# Side-chain replacements in a nanobody directed at a DUF1878 family protein

The nanobody covers a largely helical surface on a DUF1878 family protein from Bacillaceae. Acidic side chains cluster in one part of this site, while a short loop leads into a hydrophobic patch of proline, phenylalanine and leucine. Every statement about binding derives from a predicted interface, so structures and outcomes alike are computed rather than measured.

Target sequence: MTMNERLLEILFREVVASLAPEKRKVYEFIVNLEDELASKSQTPEEFLGLLKNHSPHQKAANEFNLTFGKTLMLMHEIEDEITTKLELRSSKIKWIDCTEHIKINQEYNKIYLLLS

Starting nanobody sequence: QVQLQESGGGLVQPGGSLRLSCAASGFIPIRTMDNWVRQAPEKGLEWVSAISDNGSNIYYKDSVKGRFTVSRDNAKNTLYLQMNSLKPEDAAQYYCAKSKFSSFGKLDYRGQGTQVTVSS

The predicted pose of the binder on its target:
Amino acid sequence: MTMNERLLEILFREVVASLAPEKRKVYEFIVNLEDELASKSQTPEEFLGLLKNHSPHQKAANEFNLTFGKTLMLMHEIEDEITTKLELRSSKIKWIDCTEHIKINQEYNKIYLLLS
Amino acid sequence: QVQLQESGGGLVQPGGSLRLSCAASGFIPIRTMDNWVRQAPEKGLEWVSAISDNGSNIYYKDSVKGRFTVSRDNAKNTLYLQMNSLKPEDAAQYYCAKSKFSSFGKLDYRGQGTQVTVSS
Repeated sequence: MTMNERLLEILFREVVASLAPEKRKVYEFIVNLEDELASKSQTPEEFLGLLKNHSPHQKAANEFNLTFGKTLMLMHEIEDEITTKLELRSSKIKWIDCTEHIKINQEYNKIYLLLS
Repeated sequence: QVQLQESGGGLVQPGGSLRLSCAASGFIPIRTMDNWVRQAPEKGLEWVSAISDNGSNIYYKDSVKGRFTVSRDNAKNTLYLQMNSLKPEDAAQYYCAKSKFSSFGKLDYRGQGTQVTVSS
């Protein structure tokens, strides 16, 4: 894993942590279950079957007292918010990476803290 | 919103190798599965391989297992397909496509493709 890939992972975690607590709980619940089901599958058909049988969005709806439809809409909203925040923060890092190797060590560290 | 651009296709002999690339630009969605699909003349789209956006989940069609390797470079937003031991039946237009992670198999976005030709 390259330094840029490690940085993007850190940014992703920070963006998720920046979500309102209610949104973050729903997002993490669904994602953790989806990832678990994916890890148990060897083919796309197996994964889709596990998703149908275990329905992460329905389980989240039950857990958080939402309808299934509201859970789908909320997850879409959450994913859009994460994507937007991540794209913005990634653009700032790419700008600094292109500006100069001359200041890389200090500015990388400072910009890391400012973007966190 | 996301734009995909495939490259790396060409003409190879049977047993040869090619590495396809797919560069993503624009507003790139999260929680996606990146797919390689292919289409031979007068045939439908055939799914080949997939990798999740965090790289943890990797899938291959049985006929390409052991010969093809899918990978990602998240810093460059680029998807790769390393194709080894190419056979005539691998000749096709290859496309990269993104689908939502939990809607695997429903392709939301696709590039224009890159041609792979395997000479007999």

Residues are numbered sequentially along each chain, not by an antibody scheme. In the binder's CDR1, Arg31 forms salt bridges with target Glu34 and Asp35, while Phe27 and Ile30 rest on the target helix bearing Glu79, Ile82 and Thr83. In CDR2, Asn57 meets target Ala38, and Tyr59 lies along the target loop from Ser41 to Thr43. Phe101 and Phe104 of CDR3 converge on target Phe47.

Each mutant is built on and compared with the current lead, initially this starting design. All replacements are in the binder.

## Ile30Trp + Arg31Asn

This mutant's predicted binding falls far short of the current lead's. In the lead, Ile30 sits against target Glu79 and Ile82, and Arg31 pairs with two carboxylates. The mutant cannot be placed reliably on the target. Tryptophan may be too bulky, and asparagine is short and uncharged, but their effects cannot be separated.

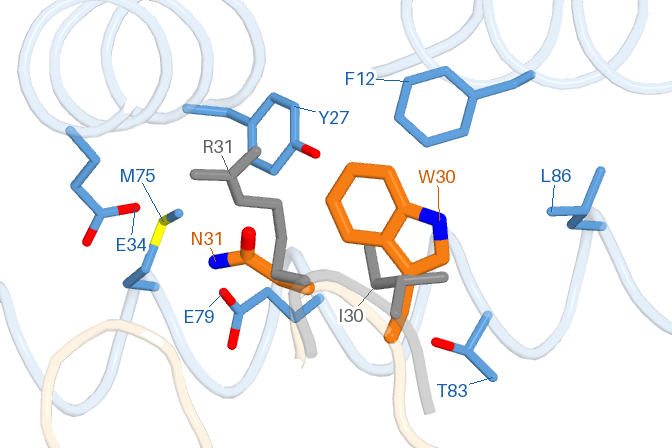
Ile30Trp + Arg31Asn laid onto the lead's pose near target Tyr27, Glu34 and Glu79, with old side chains gray, new ones orange and target residues blue. Only one of the repeated predictions is pictured each time, with dashes for its possible hydrogen bonds; the text counts only contacts that most of the models share.

## Phe101Met

In the model, Phe101Met renders the binder less sticky toward the target. The original ring spans target Glu34, Ala38 and Phe47, whereas the mutant has no dependable pose. In this sequence background, a flexible thioether seems a poor substitute for the broad aromatic face.

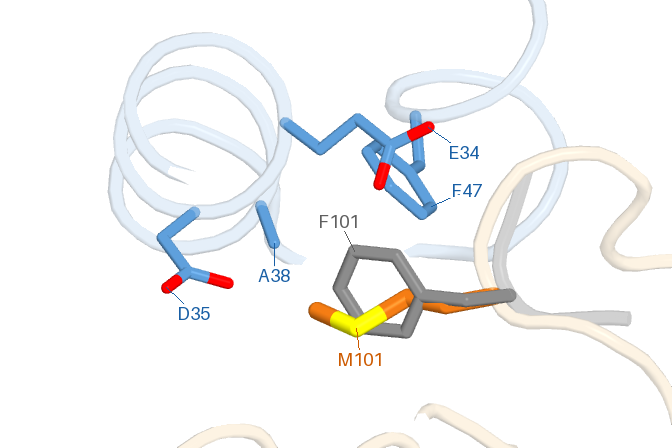
Phe101Met beside target Glu34, Asp35, Ala38 and Phe47.

## Tyr59His + Phe101Lys + Phe104Ile

In silico, these replacements should lower affinity sharply. They alter the tyrosine that hydrogen bonds to target Ser41 and both rings that meet target Phe47, and no convincing complex emerges. Placing a lysine charge beside a hydrophobic patch is one plausible cost among several.

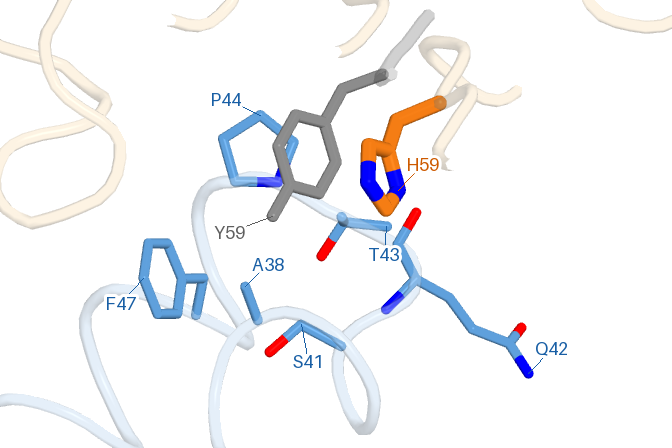
Tyr59His with target Ala38, Ser41, Gln42, Thr43 and Pro44.

## Phe104Pro

The Phe104Pro mutant far outperforms the current lead in predicted binding. Proline keeps the phenylalanine's contacts with target Pro44, Phe47 and Leu48 and adds Leu51, although binder Tyr59 gives up its hydrogen bond to target Ser41. The compact ring restricts the backbone and may seat CDR3 more closely on the hydrophobic patch. This mutant becomes the current lead.

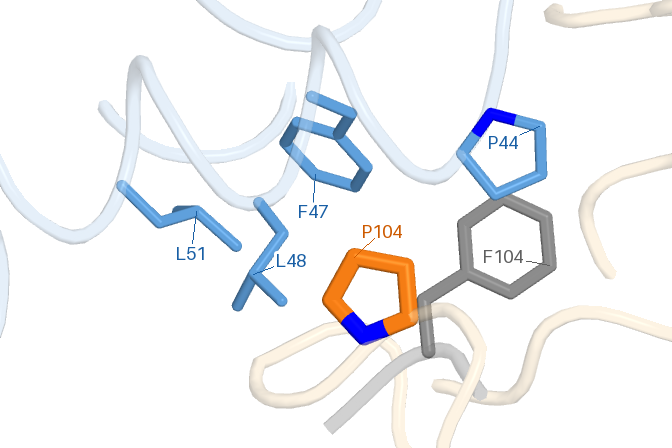
Phe104Pro among target Pro44, Phe47, Leu48 and Leu51.

## Met33Gly

Met33Gly leaves the modelled binder far less sticky. In the lead, Met33 also leans on target Phe47, and without it no pose is well defined. Glycine removes that nonpolar side chain and frees the backbone, so lost packing and a looser CDR1 are both possible causes.

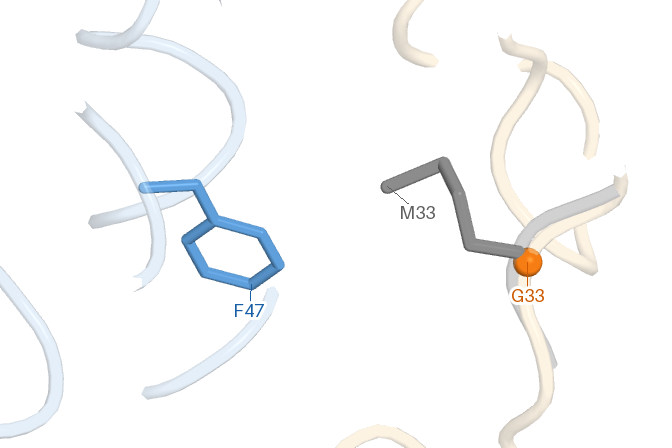
Met33Gly laid onto the lead's pose beside target Phe47.

## Pro29His + Arg31His + Tyr59Trp

By computation, this combination should greatly reduce affinity. Binder Pro29 only grazes target Thr83, and His29 finds no lasting partner. His31 hydrogen bonds to target Glu34 and Asp35 where arginine forms salt bridges. Trp59 reaches target Phe47 and bonds to Ser41, replacing the lead's hydrogen bond from Tyr59 to the target Ala38 backbone. The pose shifts, and binder Pro104 leaves target Pro44. A mostly neutral histidine probably serves the acidic pair less well, though the shift may matter too.

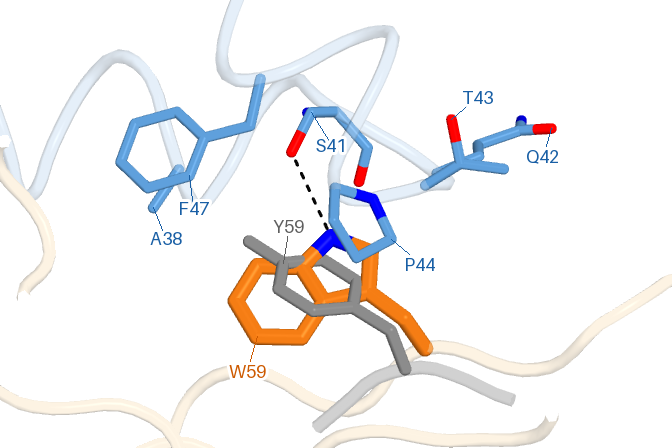
Tyr59Trp with target Ala38, Ser41, Pro44 and Phe47.

## Ile30Pro + Asn57Tyr + Pro104Phe

This mutant's computed binding trails the current lead's by a wide margin. Binder residue 30 moves from target Glu79 and Ile82 to Phe12 and Leu86, while Tyr57 touches target Ser39 as well as Ala38. Phe104 lacks proline's contacts with target Leu48 and Leu51, and binder Met33 parts from target Phe47. New contacts elsewhere, including a hydrogen bond from binder Asn74 to target Glu5, apparently cannot offset thinner coverage of the hydrophobic patch.

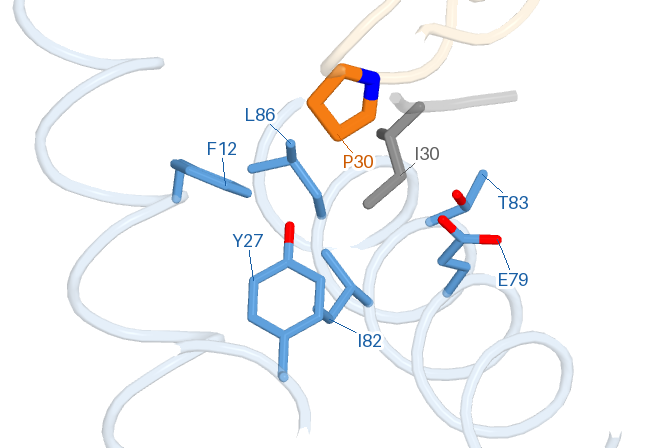
Ile30Pro near target Phe12, Glu79, Ile82 and Leu86.

## Ile28Thr + Pro29Gly + Ile30Val

These replacements are predicted to make the binder much less sticky. Binder residues 28 and 29 lose their faint contact with target Thr83, and Val30 lies against target Phe12 and Leu86 instead of Glu79 and Ile82. Binder Arg31 also leaves Glu79. Smaller side chains and a flexible glycine may let CDR1 settle in a less favorable position.

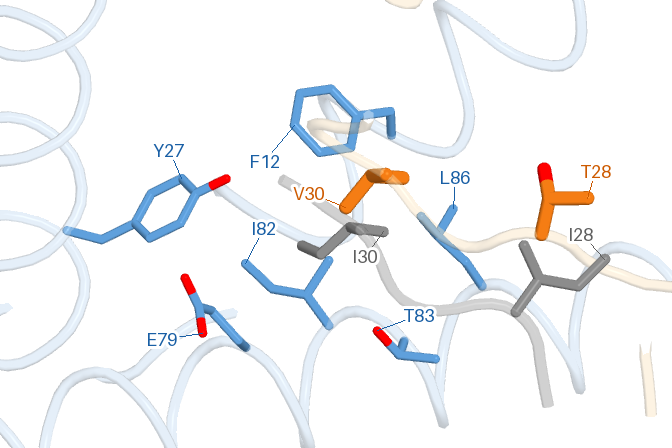
Ile30Val and Ile28Thr near target Phe12, Glu79, Ile82, Thr83 and Leu86.

## Arg31Lys

In silico, Arg31Lys should lower affinity steeply. Arginine lies against target Val31 and Glu79 while bridging Glu34 and Asp35, but the lysine mutant yields no trustworthy pose. Because charge is conserved, this single replacement suggests that the site depends on the flat guanidinium group, which can donate hydrogen bonds to two carboxylates over a wider span.

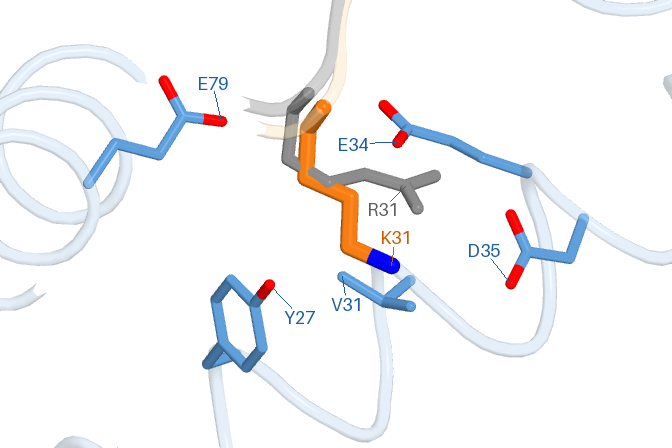
Arg31Lys laid onto the lead's pose among target Tyr27, Val31, Glu34, Asp35 and Glu79.

## Phe101Met + Gly105Ala

The double mutant outperforms the current lead in predicted binding. Met101 retains only target Phe47, giving up Glu34 and Ala38. Ala105 brushes target Pro44, Glu45 and Leu48, where glycine brushes Pro44 alone. These contacts do not readily explain the gain. Since Phe101Met alone is unfavorable in the starting design, its effect may depend on Pro104, or alanine may compensate by stiffening CDR3. Both replacements are carried forward.

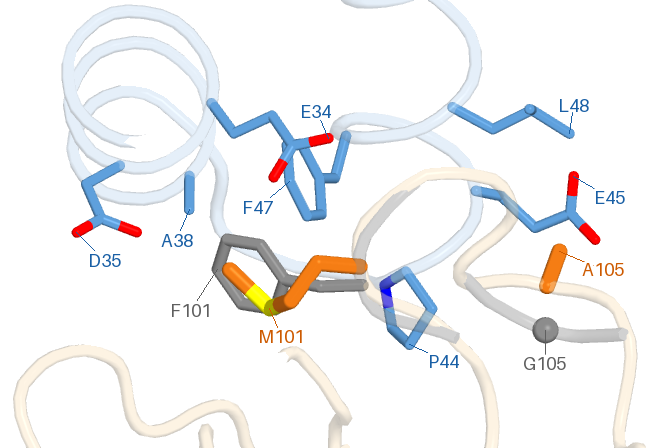
Phe101Met + Gly105Ala with target Glu34, Ala38, Pro44, Glu45, Phe47 and Leu48.

## Phe27Tyr + Arg31Lys + Tyr59Phe

As modelled, this set renders the binder far less sticky. Its placement is uncertain, so the new contacts are unknown. The ring that meets target Thr83 gains a hydroxyl, and binder residue 59 loses the one that bonds to the target Ala38 backbone. Arg31Lys, already costly alone, could be sufficient explanation.

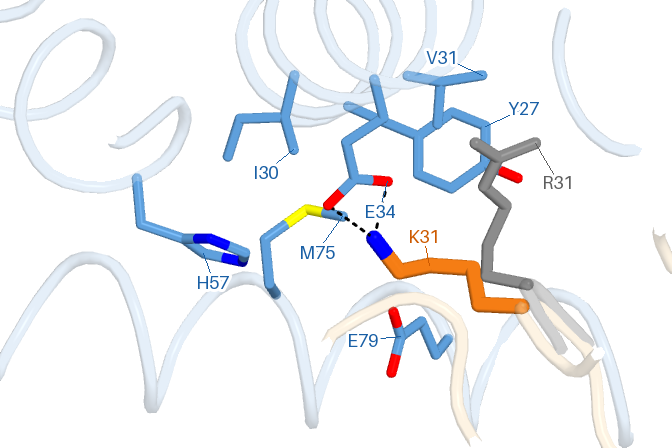
Arg31Lys near target Tyr27, Val31, Glu34 and Glu79.

## Ile30Asn + Met101Tyr

Computed affinity drops substantially with this pair. A polar amide replaces the isoleucine resting on target Glu79 and Ile82, and a rigid phenol replaces the methionine on target Phe47. Either could disturb nonpolar packing, but no reliable structure shows how.

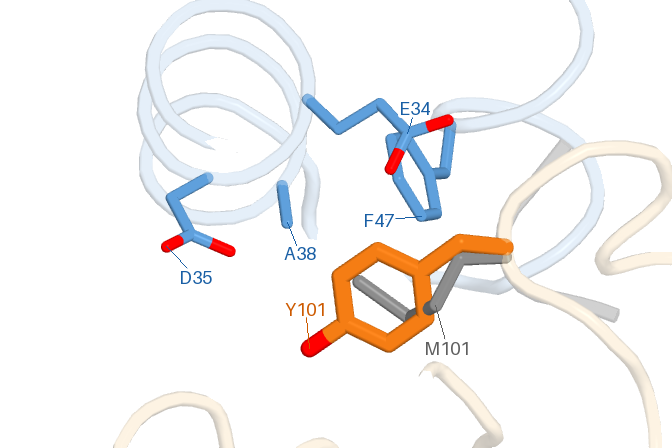
Met101Tyr beside target Glu34, Asp35, Ala38 and Phe47.

## Tyr59Val + Met101Leu + Ala105Met

This mutant greatly underperforms the current lead in predicted binding, and its pose is unresolved. Valine lacks tyrosine's hydroxyl and its reach along the target loop, and leucine brings a branched shape to the position facing target Phe47. Met105 may crowd a surface that alanine only skims.

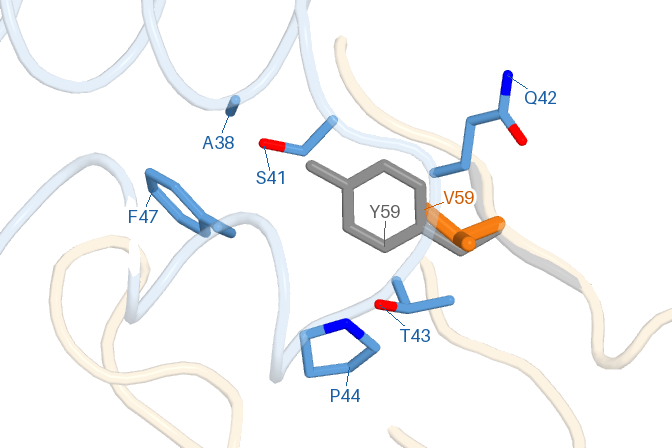
Tyr59Val laid onto the lead's pose near target Ala38, Ser41, Gln42, Thr43 and Pro44.

## Ile30Val + Met101Phe + Pro104Phe

Together, these replacements make the modelled binder much less sticky, with no credible bound arrangement. They shorten the side chain on target Glu79 and Ile82 and restore both CDR3 phenylalanines. Given the effect of Phe104Pro alone, losing proline's fit to the hydrophobic patch probably contributes.

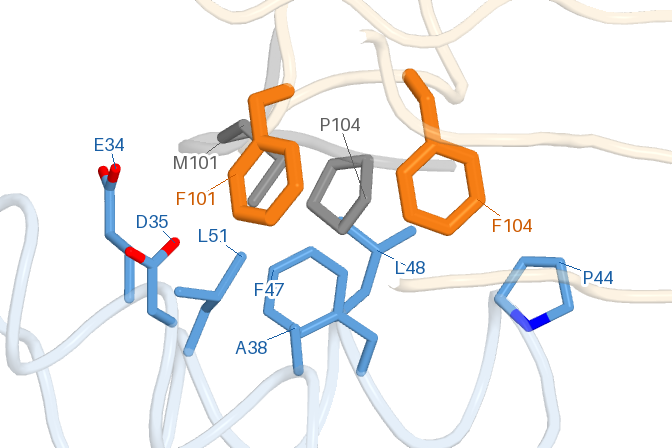
Pro104Phe and Met101Phe with target Ala38, Pro44, Phe47, Leu48 and Leu51.

## Phe27Leu + Asn57Trp + Met101Arg

In silico, this combination should weaken binding severely. Leu27 loses the packing on target Thr83 and only grazes Glu87, while Trp57 extends from target Ala38 to Phe47. Arg101 leaves Phe47 for a salt bridge with target Asp35, and binder Arg31 loses both its own bridge to Asp35 and its contact with target Val31. The two arginines may compete for one carboxylate, so that the new ion pair merely displaces an existing one.

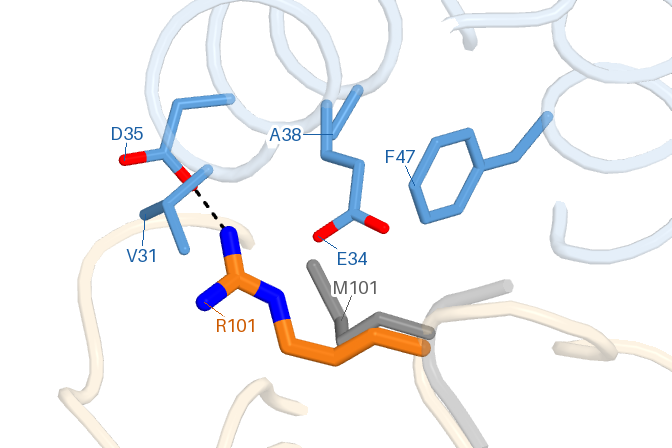
Met101Arg near target Val31, Glu34, Asp35 and Phe47.

## Thr32Tyr + Ser56Lys + Asn57Thr

This mutant's predicted binding surpasses the current lead's. Thr57 keeps the contact with target Ala38 and adds Ser39, whereas binder residues 32 and 56 have no persistent target contact before or after. Elsewhere, binder Asn54 gains a hydrogen bond to target Asp35, and binder Ala75 meets target Glu5. CDR2 may fit more closely, and lysine may complement the acidic surface at a distance, but no single replacement can be credited. All three pass into the current lead.

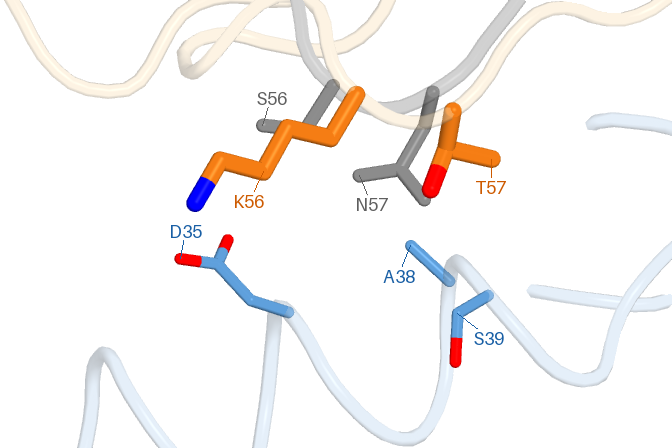
Asn57Thr and Ser56Lys with target Asp35, Ala38 and Ser39.

## Asn35Ile + Thr57His + Tyr59Leu

These replacements are predicted to leave the binder far less sticky. Binder residue 35 loses its slight contact with target Pro44, and His57 adds target Asp35. Leu59 still follows the target loop and reaches Phe47, but its side chain cannot hydrogen bond to Ala38. Binder Tyr60 gains a backbone hydrogen bond with target Gln42, while binder Ile30 and Arg31 both lose target Glu79. The losses apparently outweigh the additions, and the lead is unchanged.

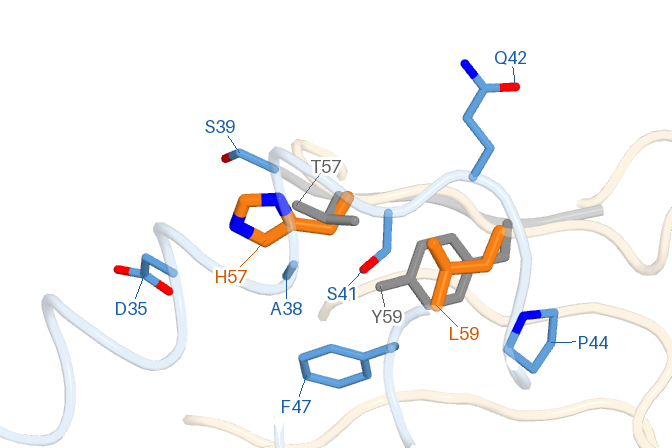
Tyr59Leu and Thr57His near target Asp35, Ala38, Ser39, Gln42 and Phe47.

## The resulting design and its interface

The best design overall carries Thr32Tyr + Ser56Lys + Asn57Thr + Phe101Met + Phe104Pro + Gly105Ala. Its predicted binding is far better than the starting design's, and its interface is modelled with confidence.

Final nanobody sequence: QVQLQESGGGLVQPGGSLRLSCAASGFIPIRYMDNWVRQAPEKGLEWVSAISDNGKTIYYKDSVKGRFTVSRDNAKNTLYLQMNSLKPEDAAQYYCAKSKMSSPAKLDYRGQGTQVTVSS

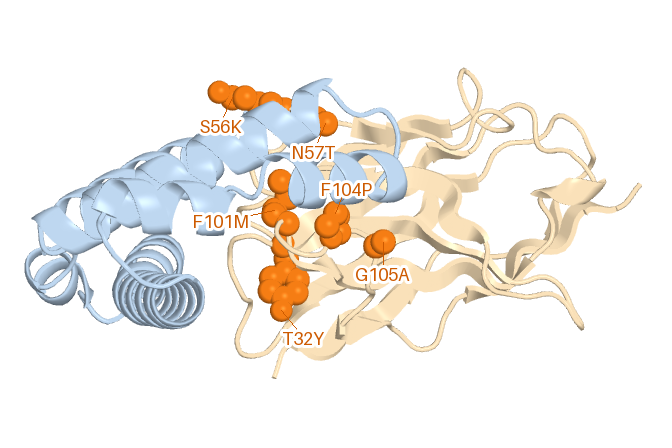
The whole final complex, with the target pale blue, the binder pale orange and side chains that differ from the start as orange spheres.

On the target's hydrophobic patch of Pro44, Phe47, Leu48 and Leu51, the predictions favor a compact proline over phenylalanine at binder position 104, with binder Met33 also on Phe47. At target Glu34 and Asp35 they favor arginine at binder position 31, where even lysine falls far short. These preferences rest on single replacements and are the clearest.

The remaining evidence comes from combinations. It favors keeping the nonpolar Ile30 against target Glu79 and Ile82, Phe27 against target Thr83, and Tyr59 with its ring along the target loop and its hydroxyl on the Ala38 backbone. Binder Met101 is favored only alongside Pro104 and Ala105, and the small Thr57 alongside Tyr32 and Lys56.

The predictions argue against trimming the CDR1 side chains that meet the target, placing large rings at binder position 57, or setting a second arginine in competition for target Asp35. Added contacts count for little in these models when they come at the expense of the Arg31 salt bridges, the seating of Ile30 or coverage of the hydrophobic patch.